# Side-chain recognition in a minibinder for Bgt-50236

The target was Bgt-50236, from *Blumeria graminis*.

Target sequence: MKFSIISGASTLYCILAPVQAFVIPPVRALLPAILPAPLPVPDPDREFRFHCPNGPIYSKAQVTEKALTARAIMQFNRIDDDFPNVFTSLNYNIPGELWYYPMAEGPGPHDFVIFNTQTRIVGAVSRTHHGNGPDIIEPCQFAYLA

Starting minibinder sequence: NFAGMIMTPEEYAQFMQQIFEDFMKRAAKIKAEWEADPDPGSKAAKAEHKRKMLKAIEKMSKLQADLMQAYDAQNQ

Computed backbone of the complex, before any changes:
């Protein structure tokens, strides 16, 4: 079997607009006109991995472990947690509410698994701090294995 | 089939159930320890309970993910 890479849309940045009165458009009018095509979601029956912008590669098993951890926190250990949390920053080709959970602990640039309420793996993203500007959210690209 | 390396769907389900039951035993012990604390509502007691429960969850999730990977790999 040949390896294939199924890229979603190119890097998508979620940038919150600065507070300047002259440049704040109506939010309702802006959202429908600028939403990109949905990002692809990997087939859960295939082996895949995510290639994140800063270099890390995560296997299906690695992201599955984190999604299962997040689900179990929601069921058994929900005390004052920052994560898992609802994810709304990117549009994926799957209906329903999305959640995200860190791939590693600690401060700084973070990679996250994206999963749904049925614990399906939807995607992965990198969050990067750039100076004093807003955080940048970039999708990781997935590739199927043989 | 390579019998020593292949799980049936029934065996896979049994192993998943065993992983979960082992977690539930650990979680019950962690809860009992929290309930036995002199001040279980304190910030310190809640933090210790959260830490212990998270470690137990992470162990379960690692075992489940590894088992899923092994089961999927045998079916290629």
């Amino acid at each position: 079997m040949k390896f294939s890479i199924i890229s979603g849309a190119s890097t998508l940045y979620c940038i919150l607009a600065p507070v300047q009165a002259f440049v704040i458009p109506p939010v309702r009018a802006l959202l429908p006109a600028i939403l990109p095509a949905p990002l692809p979601v990997p087939d859960p029956d295939r082996e895949f991995r995510f290639h994140c912008p800063n270099g890390p590669i995560y296997s299906k098993a690695q992201v599955t472990e984190k999604a299962l951890t997040a689900r179990a926190i929601m069921q058994f250990n929900r005390i004052d947690d920052d994560f898992p949390n609802v994810f709304t920053s990117l549009n994926y080709n799957i209906p329903g509410e999305l959640w995200y959970y860190p791939m590693a602990e600690g401060p700084g640039p973070h990679d996250f698994v994206i999963f749904n309420t049925q614990t399906r793996i939807v995607g992965a993203v990198s969050r990067t701090h750039h100076g004093n500007g807003p955080d940048i959210i970039e999708p990781c690209q997935f590739a199927y294995l043989a | 089939n390579f019998a020593g390396m292949i799980m049936t769907p029934e065996e896979y389900a049994q192993f998943m159930q065993q992983i979960f039951e082992d977690f539930m035993k650990r979680a019950a012990k962690i809860k009992a320890e929290w309930e036995a604390d002199p001040d279980p509502g304190s910030k310190a007691a809640k933090a210790e309970h959260k830490r212990k429960m998270l470690k137990a969850i992470e162990k379960m999730s690692k075992l489940q993910a590894d088992l899923m990977q092994a089961y999927d790999a045998q079916n290629q």

Binding was never measured, and every structure and outcome described here is a computed prediction.

## A binder loop and the charged rim

The first candidate, M7F, appeared to compromise predicted binding severely. Neither the binder's loop residue Met7 nor the aromatic ring that replaced it made lasting contact with the target. Elsewhere, binder Gln69 lost contact with target Ala61, which hardly explained so large an effect. The starting sequence remained the working design.

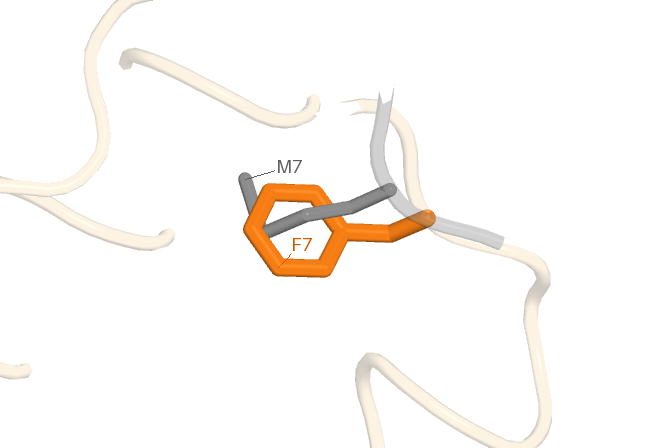
M7F, with no target residue near enough to draw; close-ups show the old side chain in gray, the new one in orange and any target residues in blue. Dashes in these pictures mark polar contacts in a single prediction; the text follows the consensus of the predictions, so the two can differ.

The D72E variant was predicted to lose much of its affinity. Asp72, on the binder's second helix, had formed a salt bridge with target Lys60, whereas the mutant could not be placed reliably on the target. Glutamate keeps the charge and adds one methylene group, so the extra reach may have been awkward in this particular sequence.

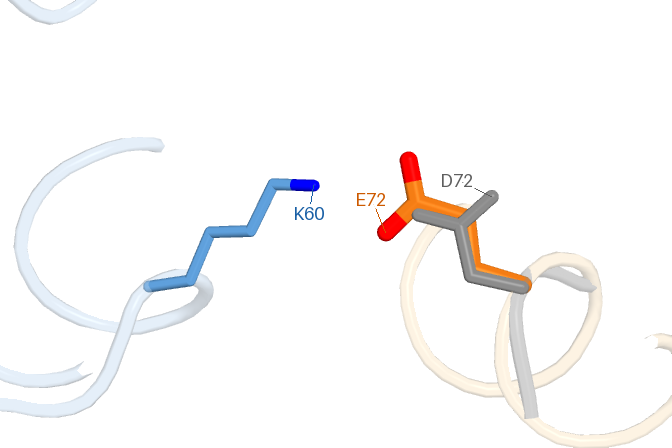
D72E overlaid on the working design's pose, with target Lys60.

The combination of M24Y, K62S and D72Q was classed, by prediction, as strongly affinity-reducing. Binder Met24, on the first helix, had rested against target Phe76, and Lys62, on the second, against target Glu65. The candidate had no well-defined binding mode. Removing the charge opposite target Lys60 was one possible cause, inseparable from the bulkier tyrosine and shorter serine.

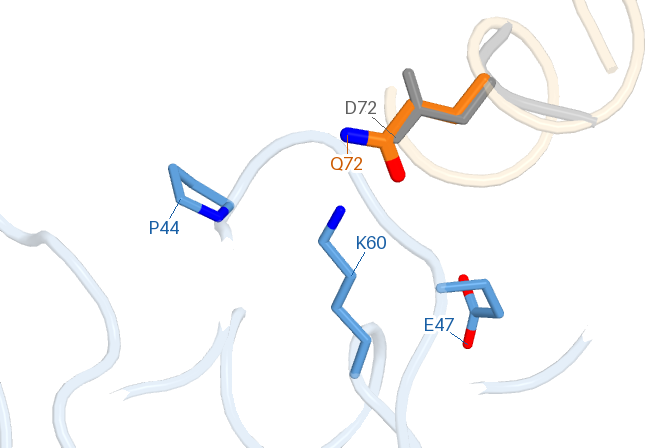
D72Q superimposed on the working design's pose, with target Pro44, Glu47 and Lys60.

In the E58Q variant, modelled recognition of the target was far poorer. Glu58, on the binder's second helix, had lain near target Glu105, where a neutral amide might have relieved repulsion between the acids. Yet the binder's position became uncertain, a result the contacts did not explain.

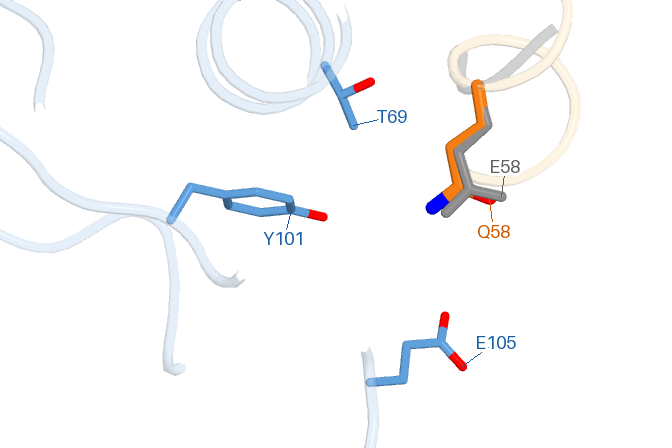
E58Q overlaid on the earlier pose, with target Thr69, Tyr101 and Glu105.

## Along the target helix

Next came M24I, S61H and Q69N, which together worsened predicted binding greatly. Ser61, on the binder's second helix, had nestled against target Leu68 and Thr69, hydrogen bonding to both the backbone and the side chain of Thr69. No dependable complex emerged for the mutant. A histidine ring may have been too large for that spot, although the binder residues facing target Phe76 and Ala61 had changed too.

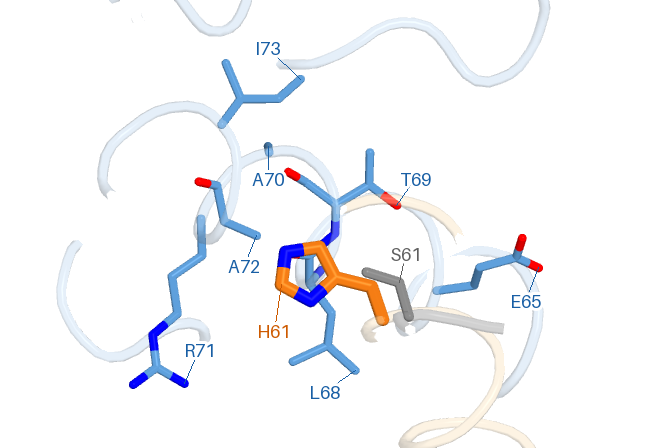
S61H laid onto the earlier pose, among target residues including Leu68, Thr69 and Ala72.

From what the model said, F20I, H49Y and A65S together likely diminished binding by a wide margin. Phe20, on the binder's first helix, had leaned on target Phe76. On the second helix, His49 had only grazed target Ile79, and Ala65 had met target Glu65. The new arrangement was too uncertain to read, so the lost aromatic ring and the more polar residue at position 65 were only possible explanations.

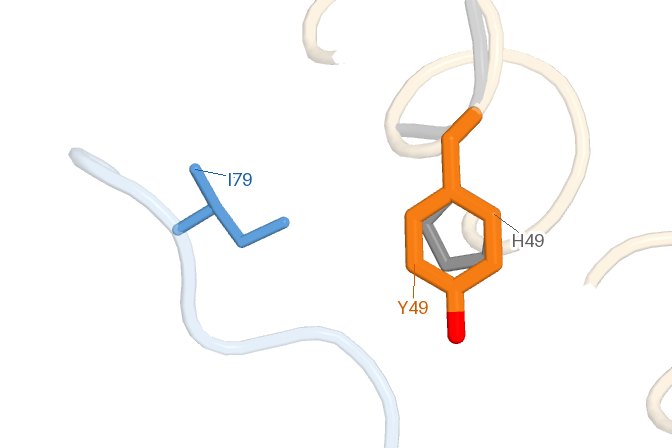
H49Y superimposed on the earlier pose, beside target Ile79.

In the calculations, F20R, S61H and A65V appeared to compromise binding badly, and no trustworthy placement was found. The candidate put a charge where binder Phe20 had met target Phe76, and it enlarged the small binder residues lying against target Glu65, Leu68 and Thr69. Either poorer nonpolar packing or crowding between the helices could have been responsible.

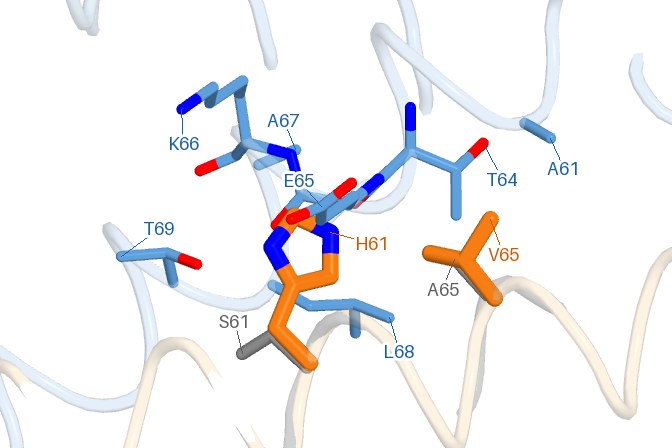
S61H and A65V overlaid on the earlier pose, with target residues including Thr64, Glu65, Leu68 and Thr69.

The I57E variant was computed to suffer a large loss of affinity. Ile57, on the binder's second helix, had fitted against target Thr69, Ala72 and Ile73, but with glutamate the binder had no settled position. Burying a carboxylate strips away its water, and this largely nonpolar patch probably offered little in return.

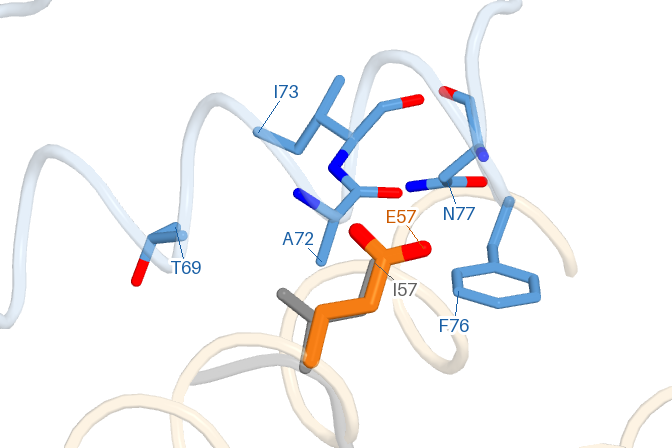
I57E laid onto the earlier pose, with target Thr69, Ala72, Ile73, Phe76 and Asn77.

The prediction for F23R, L54S and D72E was strongly affinity-reducing. Phe23, on the binder's first helix, had contacted target Phe76, and Leu54, on the second, had covered target Ile73. The candidate gave no reliable bound structure. Trading those hydrophobic side chains for charged or polar ones was a plausible cause, but the acid facing target Lys60 had also been lengthened.

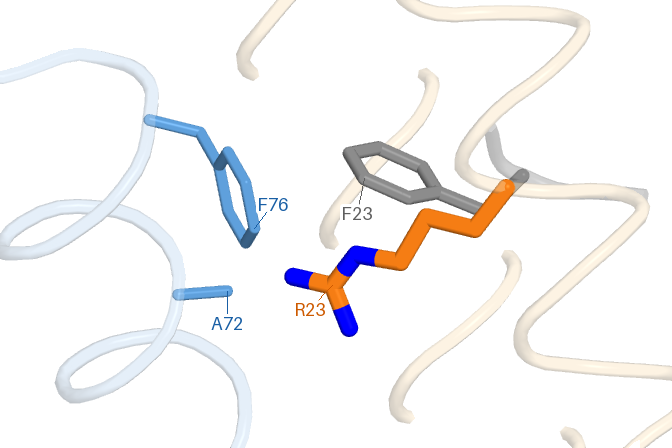
F23R superimposed on the earlier pose, with target Ala72 and Phe76.

In the variant carrying F23L, L54F and I57A, predicted recognition was much poorer. The original binder residues had together covered target Thr69, Ala72, Ile73 and Phe76, while their replacements could not be located with confidence. All three positions stayed hydrophobic, which suggested that size and shape mattered as well.

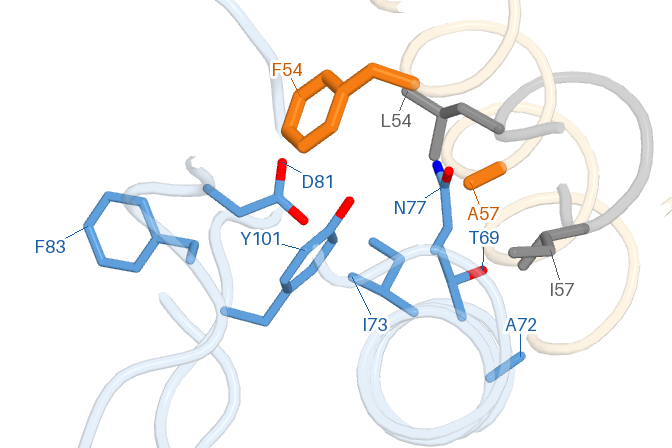
L54F and I57A overlaid on the earlier pose, with target residues including Thr69, Ala72 and Ile73.

The following candidate was Q64D, which sharply worsened computed binding. Gln64, on the binder's second helix, had only brushed target Leu68, yet the mutant lacked a clear binding mode. So light a contact explained little. Aspartate is a poor helix former and may have unsettled the binding helix.

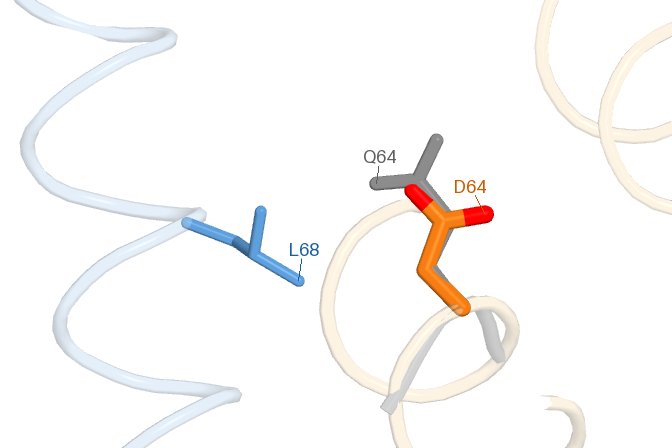
Q64D laid onto the earlier pose, beside target Leu68.

According to the model, L54F alone likely diminished binding a great deal. The fit of binder Leu54 against target Ile73 gave way to an ill-defined complex. A broad, rigid ring perhaps could not occupy the space that suited a branched leucine.

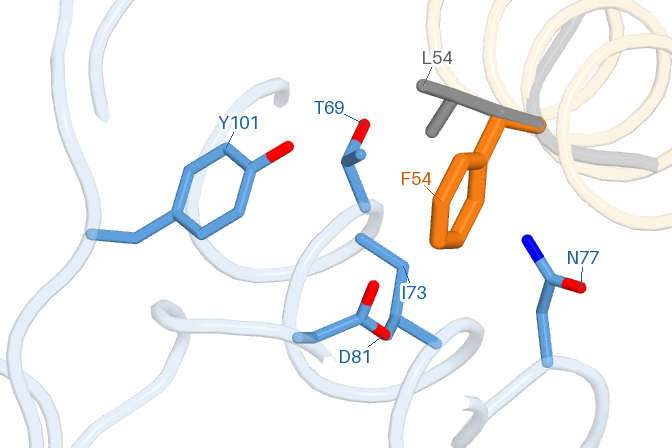
L54F superimposed on the earlier pose, with target Thr69, Ile73, Asn77, Asp81 and Tyr101.

## The binder's first helix

F23Y appeared to compromise modelled binding heavily. Binder Phe23 had lain against target Phe76, but the tyrosine scarcely reached it, and the binder shifted. Binder Leu54 moved from target Ile73 to Ile79, binder Ile57 parted from target Ala72, and binder Lys50 lost its backbone hydrogen bond to target Asn77. The added hydroxyl was probably hard to accommodate in this nonpolar cluster. The working design was still the starting sequence.

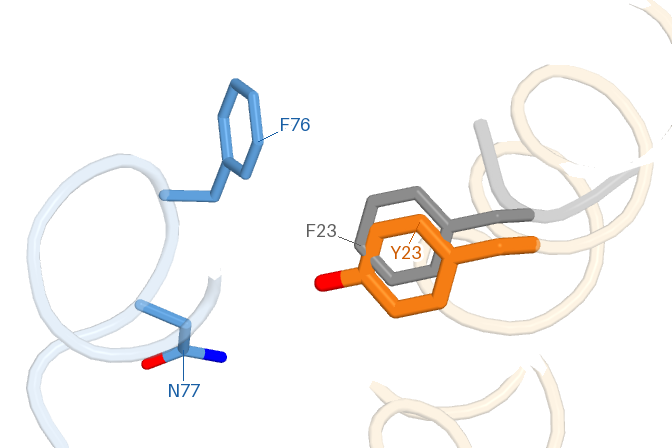
F23Y, with target Phe76 and Asn77.

The K31R variant was predicted to gain a great deal of affinity, and it became the working design. Neither lysine nor arginine at this first-helix position touched the target consistently, but binder Met53 gained a contact with target Phe76. The effect was presumably indirect, perhaps through the way the binder's helices sat together, and the contacts did not establish a mechanism.

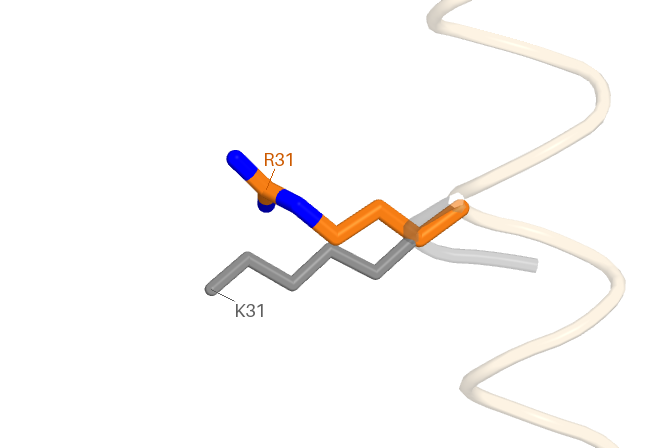
K31R, with no target residue close enough to be shown.

## The second helix and its polar partners

A65Y, made on the design containing Arg31, was classed as strongly affinity-reducing in the prediction and was not kept. Binder Ala65 had been tucked against target Thr64 and Glu65, whereas the tyrosine variant could not be positioned with any certainty. A space that held a methyl group probably had no room for a phenol ring.

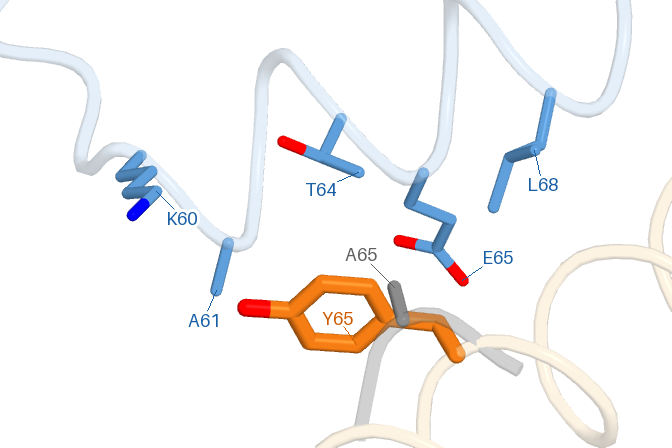
A65Y, with target Lys60, Ala61, Thr64, Glu65 and Leu68.

In the variant combining E58Q, Q69E and D72E, predicted recognition was better, and all three mutations joined K31R in the working design. Binder Gln58 formed a hydrogen bond with target Glu105 in place of a like-charge pairing, and binder Glu69 preserved the contact with target Ala61. Binder Asp72 had only skimmed target Lys60 in the preceding working design, while the longer Glu72 made a salt bridge to it, despite lying near the like charge of target Glu47. Binder Lys50 also settled against target Ile79.

E58Q and D72E had each been very unfavorable alone in the starting sequence. Their effects therefore seemed to depend on context, whether Arg31, Glu69 or each other, and no single mutation could be credited with the gain.

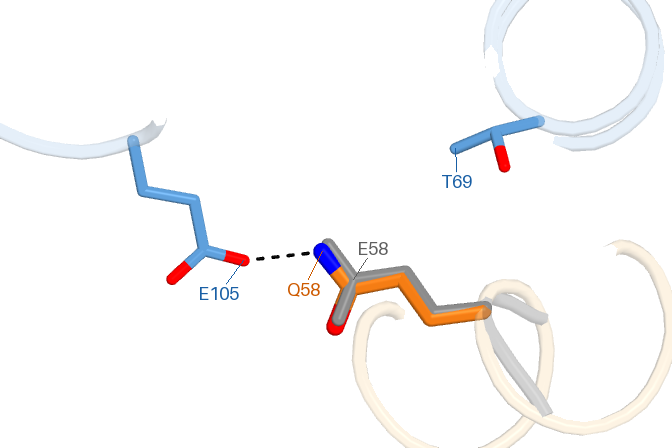
E58Q, with target Thr69 and Glu105.

Then came A65F, which greatly worsened expected binding and was set aside. Binder Ala65 had abutted target Glu65, and no convincing complex was obtained with phenylalanine. Since rings with and without a hydroxyl fared alike, bulk was the likelier problem.

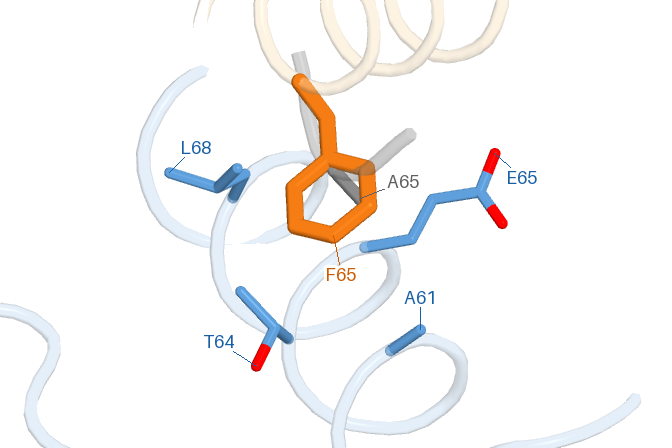
A65F, with target Ala61, Thr64, Glu65 and Leu68.

By the model's account, I57F, S61Q and K62E together likely diminished binding severely, so the working design stood. The original binder residues had lined the target helix from Glu65 to Ile73, and the mutant's placement was unresolved. Larger side chains may have crowded target Thr69, and the new acid may have repelled target Glu65, but these effects could not be separated.

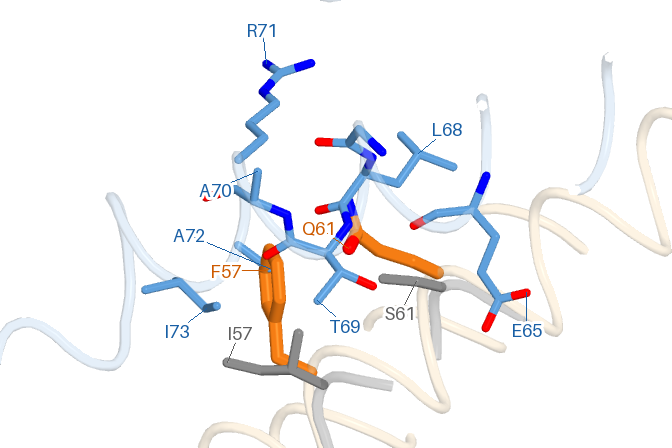
I57F and S61Q overlaid on the working design's pose, with target residues including Leu68, Thr69, Ala72 and Ile73.

## The interface as a whole

The best design carried K31R, E58Q, Q69E and D72E. It was predicted to bind far better than the starting sequence, through a confidently modelled interface.

Final sequence: NFAGMIMTPEEYAQFMQQIFEDFMKRAAKIRAEWEADPDPGSKAAKAEHKRKMLKAIQKMSKLQADLMEAYEAQNQ

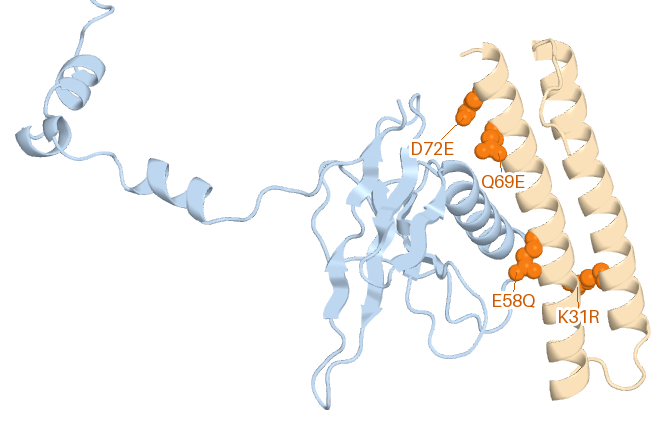
The final complex, with the target in pale blue, the binder in pale orange and the side chains changed from the start as orange spheres.

The predictions favored a closely fitted hydrophobic surface around target Phe76, supplied by binder Phe20, Phe23, Met24 and Met53. Next to it, the binder's branched Leu54 and Ile57 covered target Ile73, and its Trp34 met target Ile79. Small residues were preferred along the target helix, with binder Ser61 hydrogen bonding to target Thr69 and binder Ala65 lying against target Glu65. Binder Lys62, Met68 and Glu69 extended the packing to target Glu65, Thr64 and Ala61, respectively.

At the edges, the favored design paired binder Lys50 with target Asp81, binder Glu72 with target Lys60, and the neutral binder Gln58 with target Glu105. Gln58 and Glu72 were favored only as a set with Glu69, in a binder that already had Arg31. The predictions disfavored a charge at binder position 57, a phenol at 23, aromatic rings at 54 or 65, and aspartate at 64. They also argued against treating positions outside the interface as free to vary, since arginine at 31 was strongly favored and phenylalanine at 7 strongly disfavored.